# Side-chain swaps in a minibinder against a Burkholderiales surface antigen domain-containing protein

Target sequence: MKRFLTIMVLLGGVATSVQAQSNLRFLQNTPISKFKGADTELLTKALNQALDTGEDGTPVTWKNNDTGSSGSITPSKDPEGRSNCRKALVKNRHQKLYNATEAVFCKANDKWKLVSN

Starting binder, 94 residues: QLKQTFELELDDDMSEEEKAELIGEFFFDVLFNRAFLNIKELSLVYEKMLEIFKETGVSRKLVSKYFLKLVKEHPEYQKESDEAKERFEYLMNQ

A model of the two together, with the target as the first chain:
Amino acid sequence: MKRFLTIMVLLGGVATSVQAQSNLRFLQNTPISKFKGADTELLTKALNQALDTGEDGTPVTWKNNDTGSSGSITPSKDPEGRSNCRKALVKNRHQKLYNATEAVFCKANDKWKLVSN
Amino acid sequence: QLKQTFELELDDDMSEEEKAELIGEFFFDVLFNRAFLNIKELSLVYEKMLEIFKETGVSRKLVSKYFLKLVKEHPEYQKESDEAKERFEYLMNQ
Repeated sequence: MKRFLTIMVLLGGVATSVQAQSNLRFLQNTPISKFKGADTELLTKALNQALDTGEDGTPVTWKNNDTGSSGSITPSKDPEGRSNCRKALVKNRHQKLYNATEAVFCKANDKWKLVSN
Repeated sequence: QLKQTFELELDDDMSEEEKAELIGEFFFDVLFNRAFLNIKELSLVYEKMLEIFKETGVSRKLVSKYFLKLVKEHPEYQKESDEAKERFEYLMNQ
């Protein structure tokens, strides 16, 4: 029988301090710090694919059997209706550890950037 | 603000030691290693962690052993006064 321990966290300060690197630094700072470079690359490709061409509500998945890491990105409409923005539900797994993050990304200079909610 | 949920999967087939290690690491990653590098705040959060331990049925002392091991190796913990460390470790060993 499987049981889950769930913790919900609001980390405004942590999200606002990610400035020197790509939009995806907040994903590298998950409590599941087991992601390797290859995992991050797969996640990044899936995120860009979901935001660029993904259908609202349809997950784009990725998996790395070598590390036991996987995830999905489900795009949806920006809650504020901005034409250059999309919401993403980002789910990540490493073995027994799971994280889900909802975040809004807006495209600027041909790149998706995390926007504070 | 960034809203996140974190989950740890526990199987009944795991030994108590395996569960305790995973739970200890999980709490460290979520609570200490991110924005909560303040030993006073960790003491306050500890009581809330007790409610989560009750749901697992895993020994509080065992989980605290693994959690404390990770905390003690962290550079920010090593900077705390001896008094603050002693008080925190006393609480964690209850």

## The site

The site on this Burkholderiales protein includes an N-terminal strand (Lys2 to Leu11), a C-terminal strand (Leu97 to Ala103) preceded by Lys96, helical Arg25 and Phe26, and a loop from Asn29 to Lys34.

All structures and outcomes here are computed by a model, without experimental confirmation. Each trial makes one swap in the running best, initially the starting binder, which the model cannot place reliably on the target.

## The binder's strand

F6Y leaves predicted binding about unchanged. It adds a hydroxyl to an aromatic ring on the binder's strand, but the pose remains uncertain, so no contacts can be assigned.

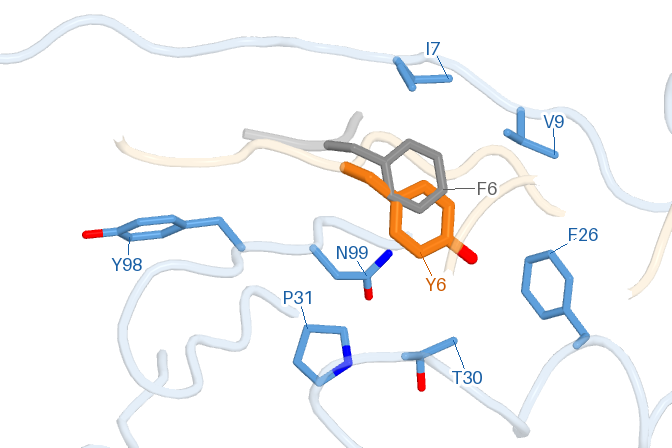
F6Y near target Ile7, Val9 and Asn99, with the old side chain gray, the new one orange and target residues blue. Here and below, any dashes link polar atoms that lie close in one sampled model; only those that persist from model to model count as bonds in the text.

F6M also has little predicted effect. A flexible hydrophobic chain replaces the ring, and the binder still has no dependable placement.

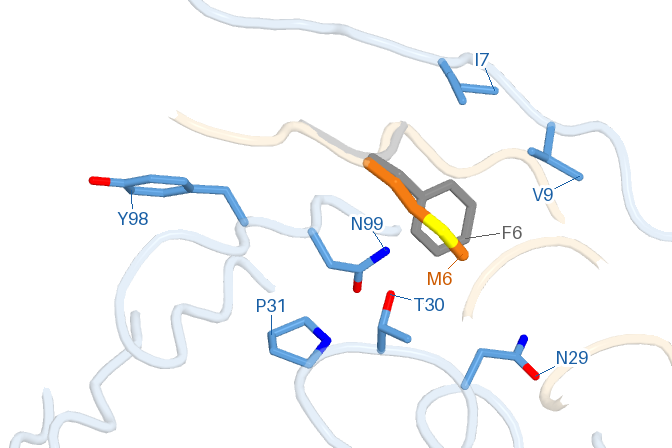
F6M with target Ile7, Val9, Tyr98 and Asn99.

F6T is expected to hurt. Threonine is smaller and more polar than the other residues tried here, so bulk may matter, though no reliable pose supports that inference.

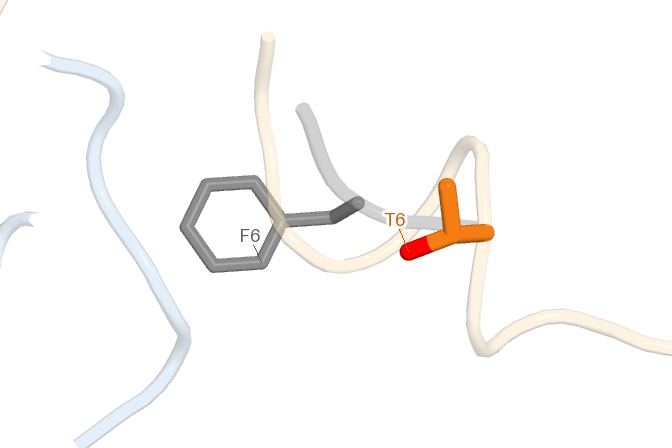
F6T, with the old binder laid onto the new pose and no target residue close enough to draw.

With D11M, the binder is less likely to bind, by the model. The swap removes a negative charge at the end of its strand; with both poses uncertain, contacts cannot explain the result.

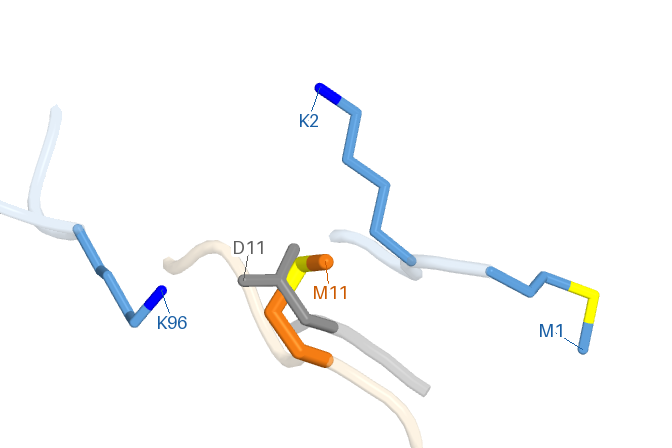
D11M with target Met1, Lys2 and Lys96.

L8V is predicted to stabilize the complex and becomes the running best. The binder now has a well-defined pose, in which its Val8 hydrogen-bonds backbone to backbone with target Leu5 and sits against target Leu5 and Leu97. Valine's beta-branched shape favors strands, which may help the pairing while keeping the contact hydrophobic.

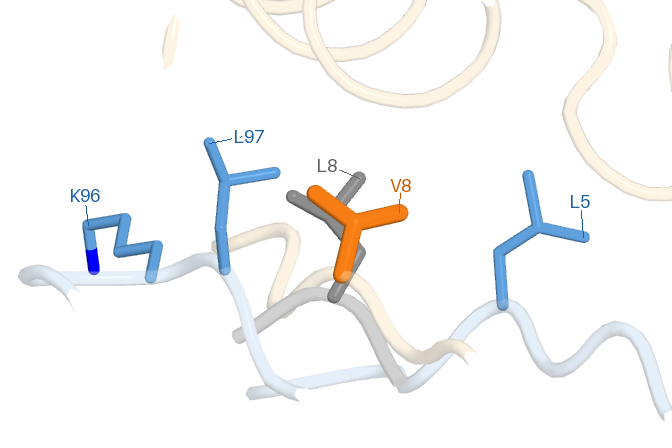
L8V with target Leu5, Lys96 and Leu97.

## The binder's helices and the Lys34 loop

E25R reduces predicted binding. Glu25, on the binder's first helix, forms a salt bridge with target Lys34, whereas arginine brings a positive charge next to that lysine. Repulsion is a likely cause, despite a new contact between binder Glu7 and target Phe4.

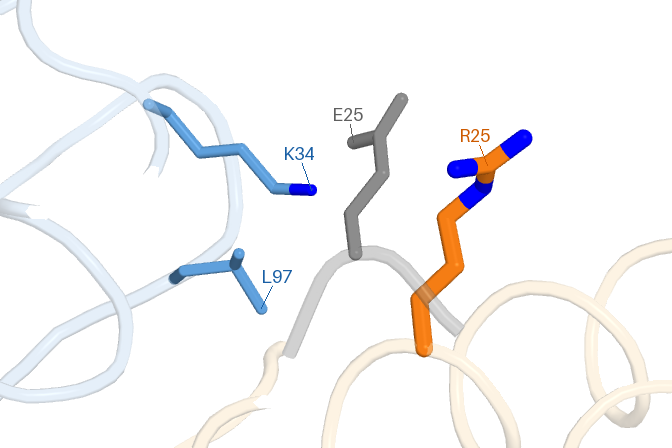
E25R with target Lys34 and Leu97.

L68N improves predicted binding and is carried forward. Neither side chain at this third-helix position touches the target consistently. Elsewhere, binder Glu7 and Met14 gain contacts with target Tyr98 and Lys96, while binder Phe6 and Leu22 lose theirs with target Val9 and Leu97. The effect seems indirect, and these shifts do not clearly explain it.

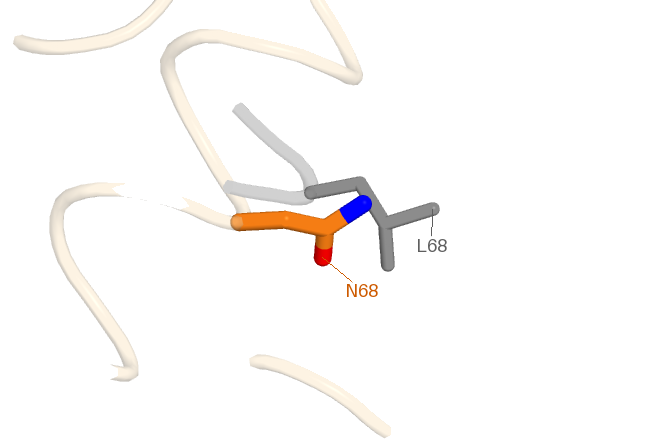
L68N, with no target residue near enough to draw.

L70K is predicted to destabilize the complex. Binder Leu70, on the same helix, rests against target Ser33; lysine instead places its charge near target Lys34. Repulsion again seems to outweigh gains elsewhere, here from binder Gln1 to target Leu10 and binder Ile52 to target Ile7.

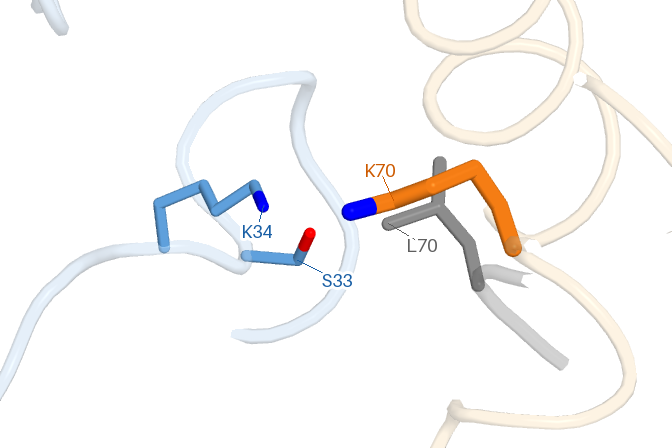
L70K with target Ser33 and Lys34.

## Along the target's N-terminal strand

L10Q sharply reduces predicted binding. Leu10, on the binder's strand, pairs with the backbone of target Arg3 and lies against target Leu5. With glutamine, the model no longer places the binder reliably. Glutamine could make the same backbone bond, so the lost hydrophobic side chain is the likelier cause.

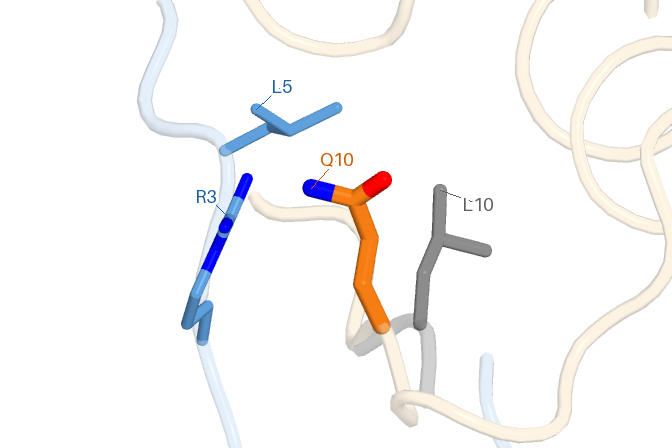
L10Q with target Arg3 and Leu5.

K48Q makes the binder more likely to bind, by the model, and joins the running best. Lys48, on the binder's second helix, touches target Ile7. Glutamine keeps that contact and adds a hydrogen bond to the backbone of target Met8; a neutral amide plausibly suits this hydrophobic stretch better than a charge. Binder Phe6 and Leu22 also regain their contacts with target Val9 and Leu97, and binder Phe27 reaches target Ile7.

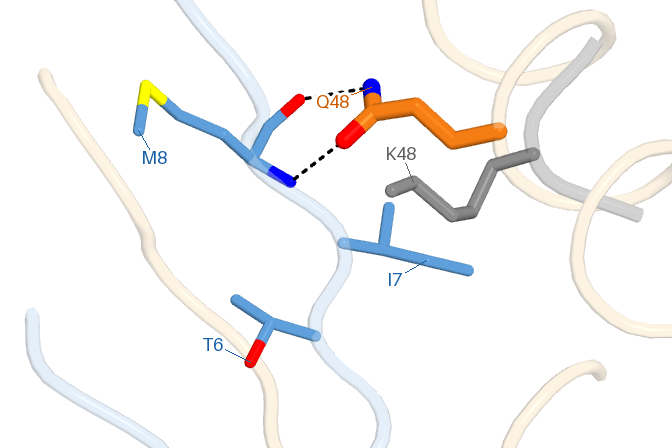
K48Q with target Thr6, Ile7 and Met8.

Q4M is expected to hurt. Gln4, on the binder's strand, contacts target Phe26 and Thr101 and hydrogen-bonds to the latter. Methionine keeps the backbone pairing with target Val9 and touches Val9, Leu11 and Thr101, but loses the Thr101 hydrogen bond and the Phe26 contact. Binder Phe6 also leaves target Val9, and binder Glu41 loses its bond to target Gly12. Added hydrophobic contact apparently cannot replace the amide.

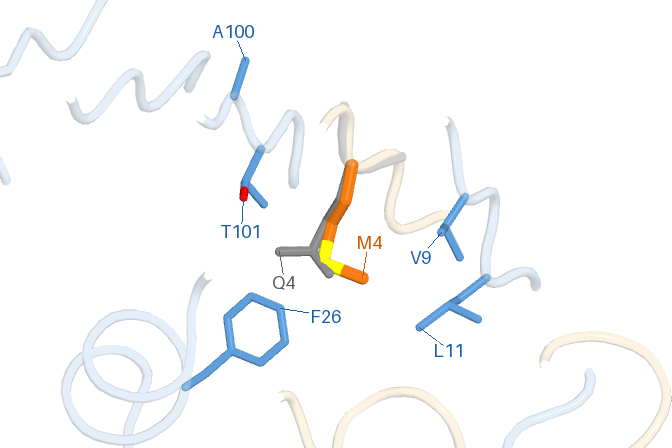
Q4M with target Val9, Leu11, Phe26 and Thr101.

V30W is predicted to destabilize the complex severely. At this position on the binder's first helix, both side chains touch target Ile7, but tryptophan is probably too large. Binder Lys3, Phe26 and Glu41 lose contacts with target Met8, Leu97 and Gly12, respectively, suggesting a wider disturbance that a new hydrogen bond from binder Glu9 to target Tyr98 does not offset.

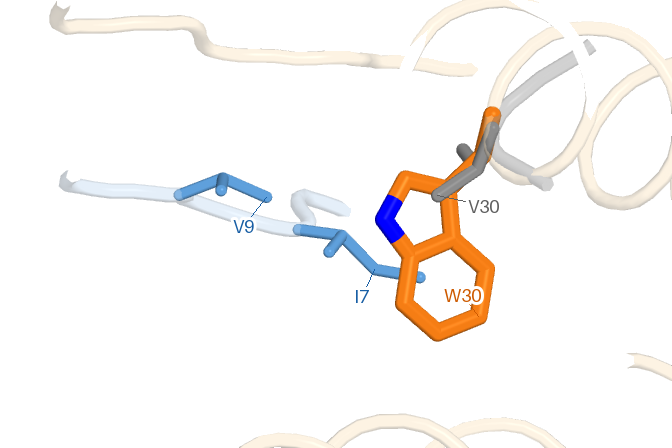
V30W with target Ile7 and Val9.

I52M makes little difference to predicted binding, and the running best keeps isoleucine. Either side chain reaches from the binder's second helix to target Leu5 and Ile7, suggesting some freedom in hydrophobic shape. Binder Glu9 gains a hydrogen bond to target Tyr98, while binder Gln4 leaves target Phe26.

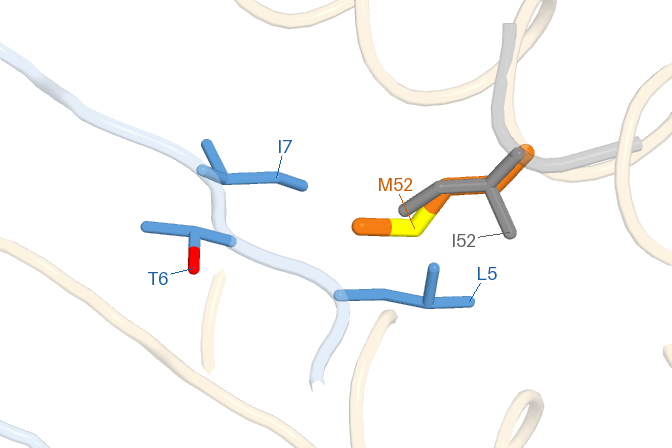
I52M with target Leu5, Thr6 and Ile7.

## The loop from Pro31 to Lys34

With D29N, predicted binding is essentially unchanged, and the swap is not kept. Asp29, on the binder's first helix, touches target Pro31 and Ile32 and hydrogen-bonds to the backbone of Ile32 and Ser33. Asparagine retains those bonds and adds another to Ser33, though it no longer packs against Ile32. Hydrogen bonding seems to matter more here than charge.

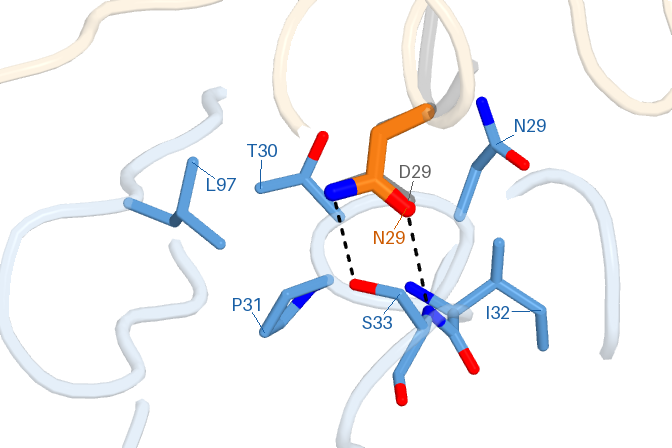
D29N with target Pro31, Ile32 and Ser33.

L70H is predicted neither to help nor to hurt appreciably, so leucine stays. Histidine gives up the contact with target Ser33 and only grazes Lys34, amid several contact changes elsewhere. Since histidine is mostly neutral, this supports charge as the problem with L70K.

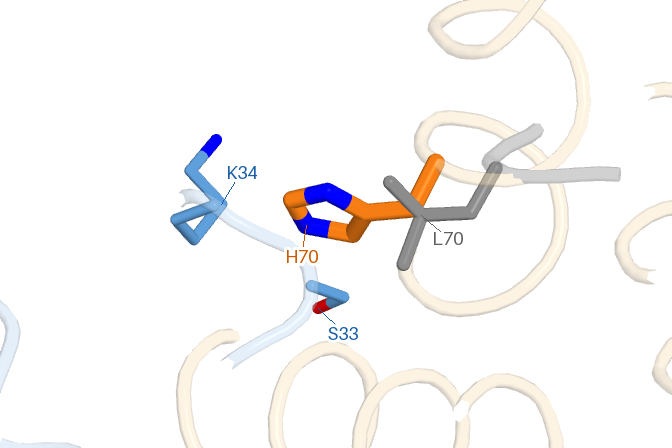
L70H with target Ser33 and Lys34.

E25T leaves predicted binding much as it was and is not adopted. Threonine loses the salt bridge to target Lys34 and merely brushes Ser33, Lys34 and Leu97. The bridge therefore looks dispensable, and the cost of E25R more likely comes from its positive charge.

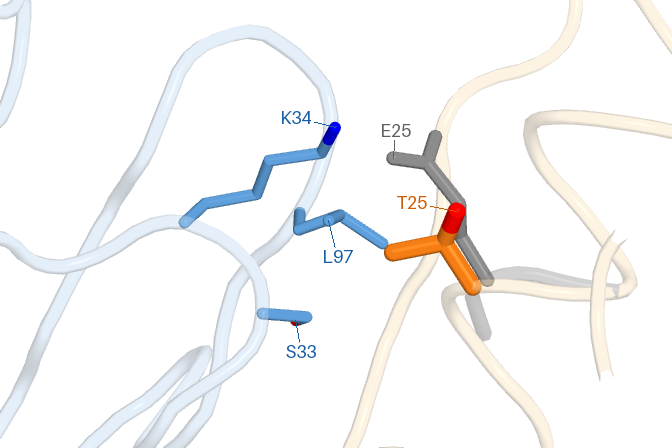
E25T with target Ser33, Lys34 and Leu97.

## Along the target's C-terminal strand

T5Y makes binding less likely, by the model. Thr5, on the binder's strand, pairs with the backbone of target Ala100. Tyrosine preserves that bond and adds contacts with target Thr6, Met8, Tyr98 and Ala100. However, binder Leu2 and Gln4 lose target Phe26, and binder Lys3 loses target Met8, so the ring may dislodge the start of the strand.

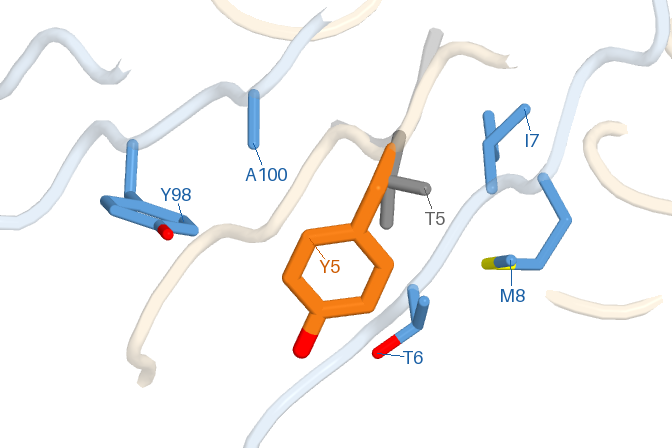
T5Y with target Thr6, Met8, Tyr98 and Ala100.

## The resulting design

The overall best carries L8V+K48Q+L68N. Its predicted binding is far better than the starting binder's, and its interface is modelled with confidence.

Final sequence: QLKQTFEVELDDDMSEEEKAELIGEFFFDVLFNRAFLNIKELSLVYEQMLEIFKETGVSRKLVSKYFNKLVKEHPEYQKESDEAKERFEYLMNQ

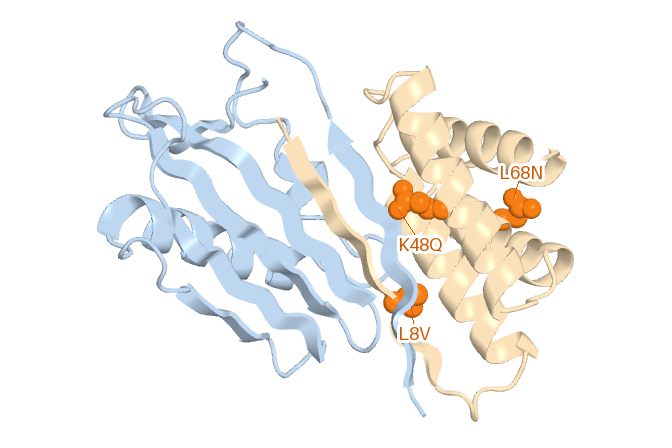
The final complex, with the target pale blue, the binder pale orange and side chains that differ from the start as orange spheres.

## What this target wants

The predictions favor a binder strand that pairs with both target strands, running from binder Leu2 to Leu10. On the binder, they favor valine at 8 and leucine at 10 against target Leu5, glutamine at 4 for target Thr101, and compact threonine at 5. Binder Glu9 and Asp11 form modelled salt bridges with target Lys96, though their contribution is not isolated.

Around target Ile7, the model prefers a small hydrophobic side chain at binder position 30, isoleucine or methionine at 52, and glutamine at 48 to reach the target backbone. Aspartate or asparagine at binder position 29 suits the loop backbone. Asparagine at 68 is favored for reasons that remain unclear.

The predictions argue against positive charge at binder positions 25 and 70 near target Lys34, large aromatic rings at 5 and 30, and a polar replacement for Leu10.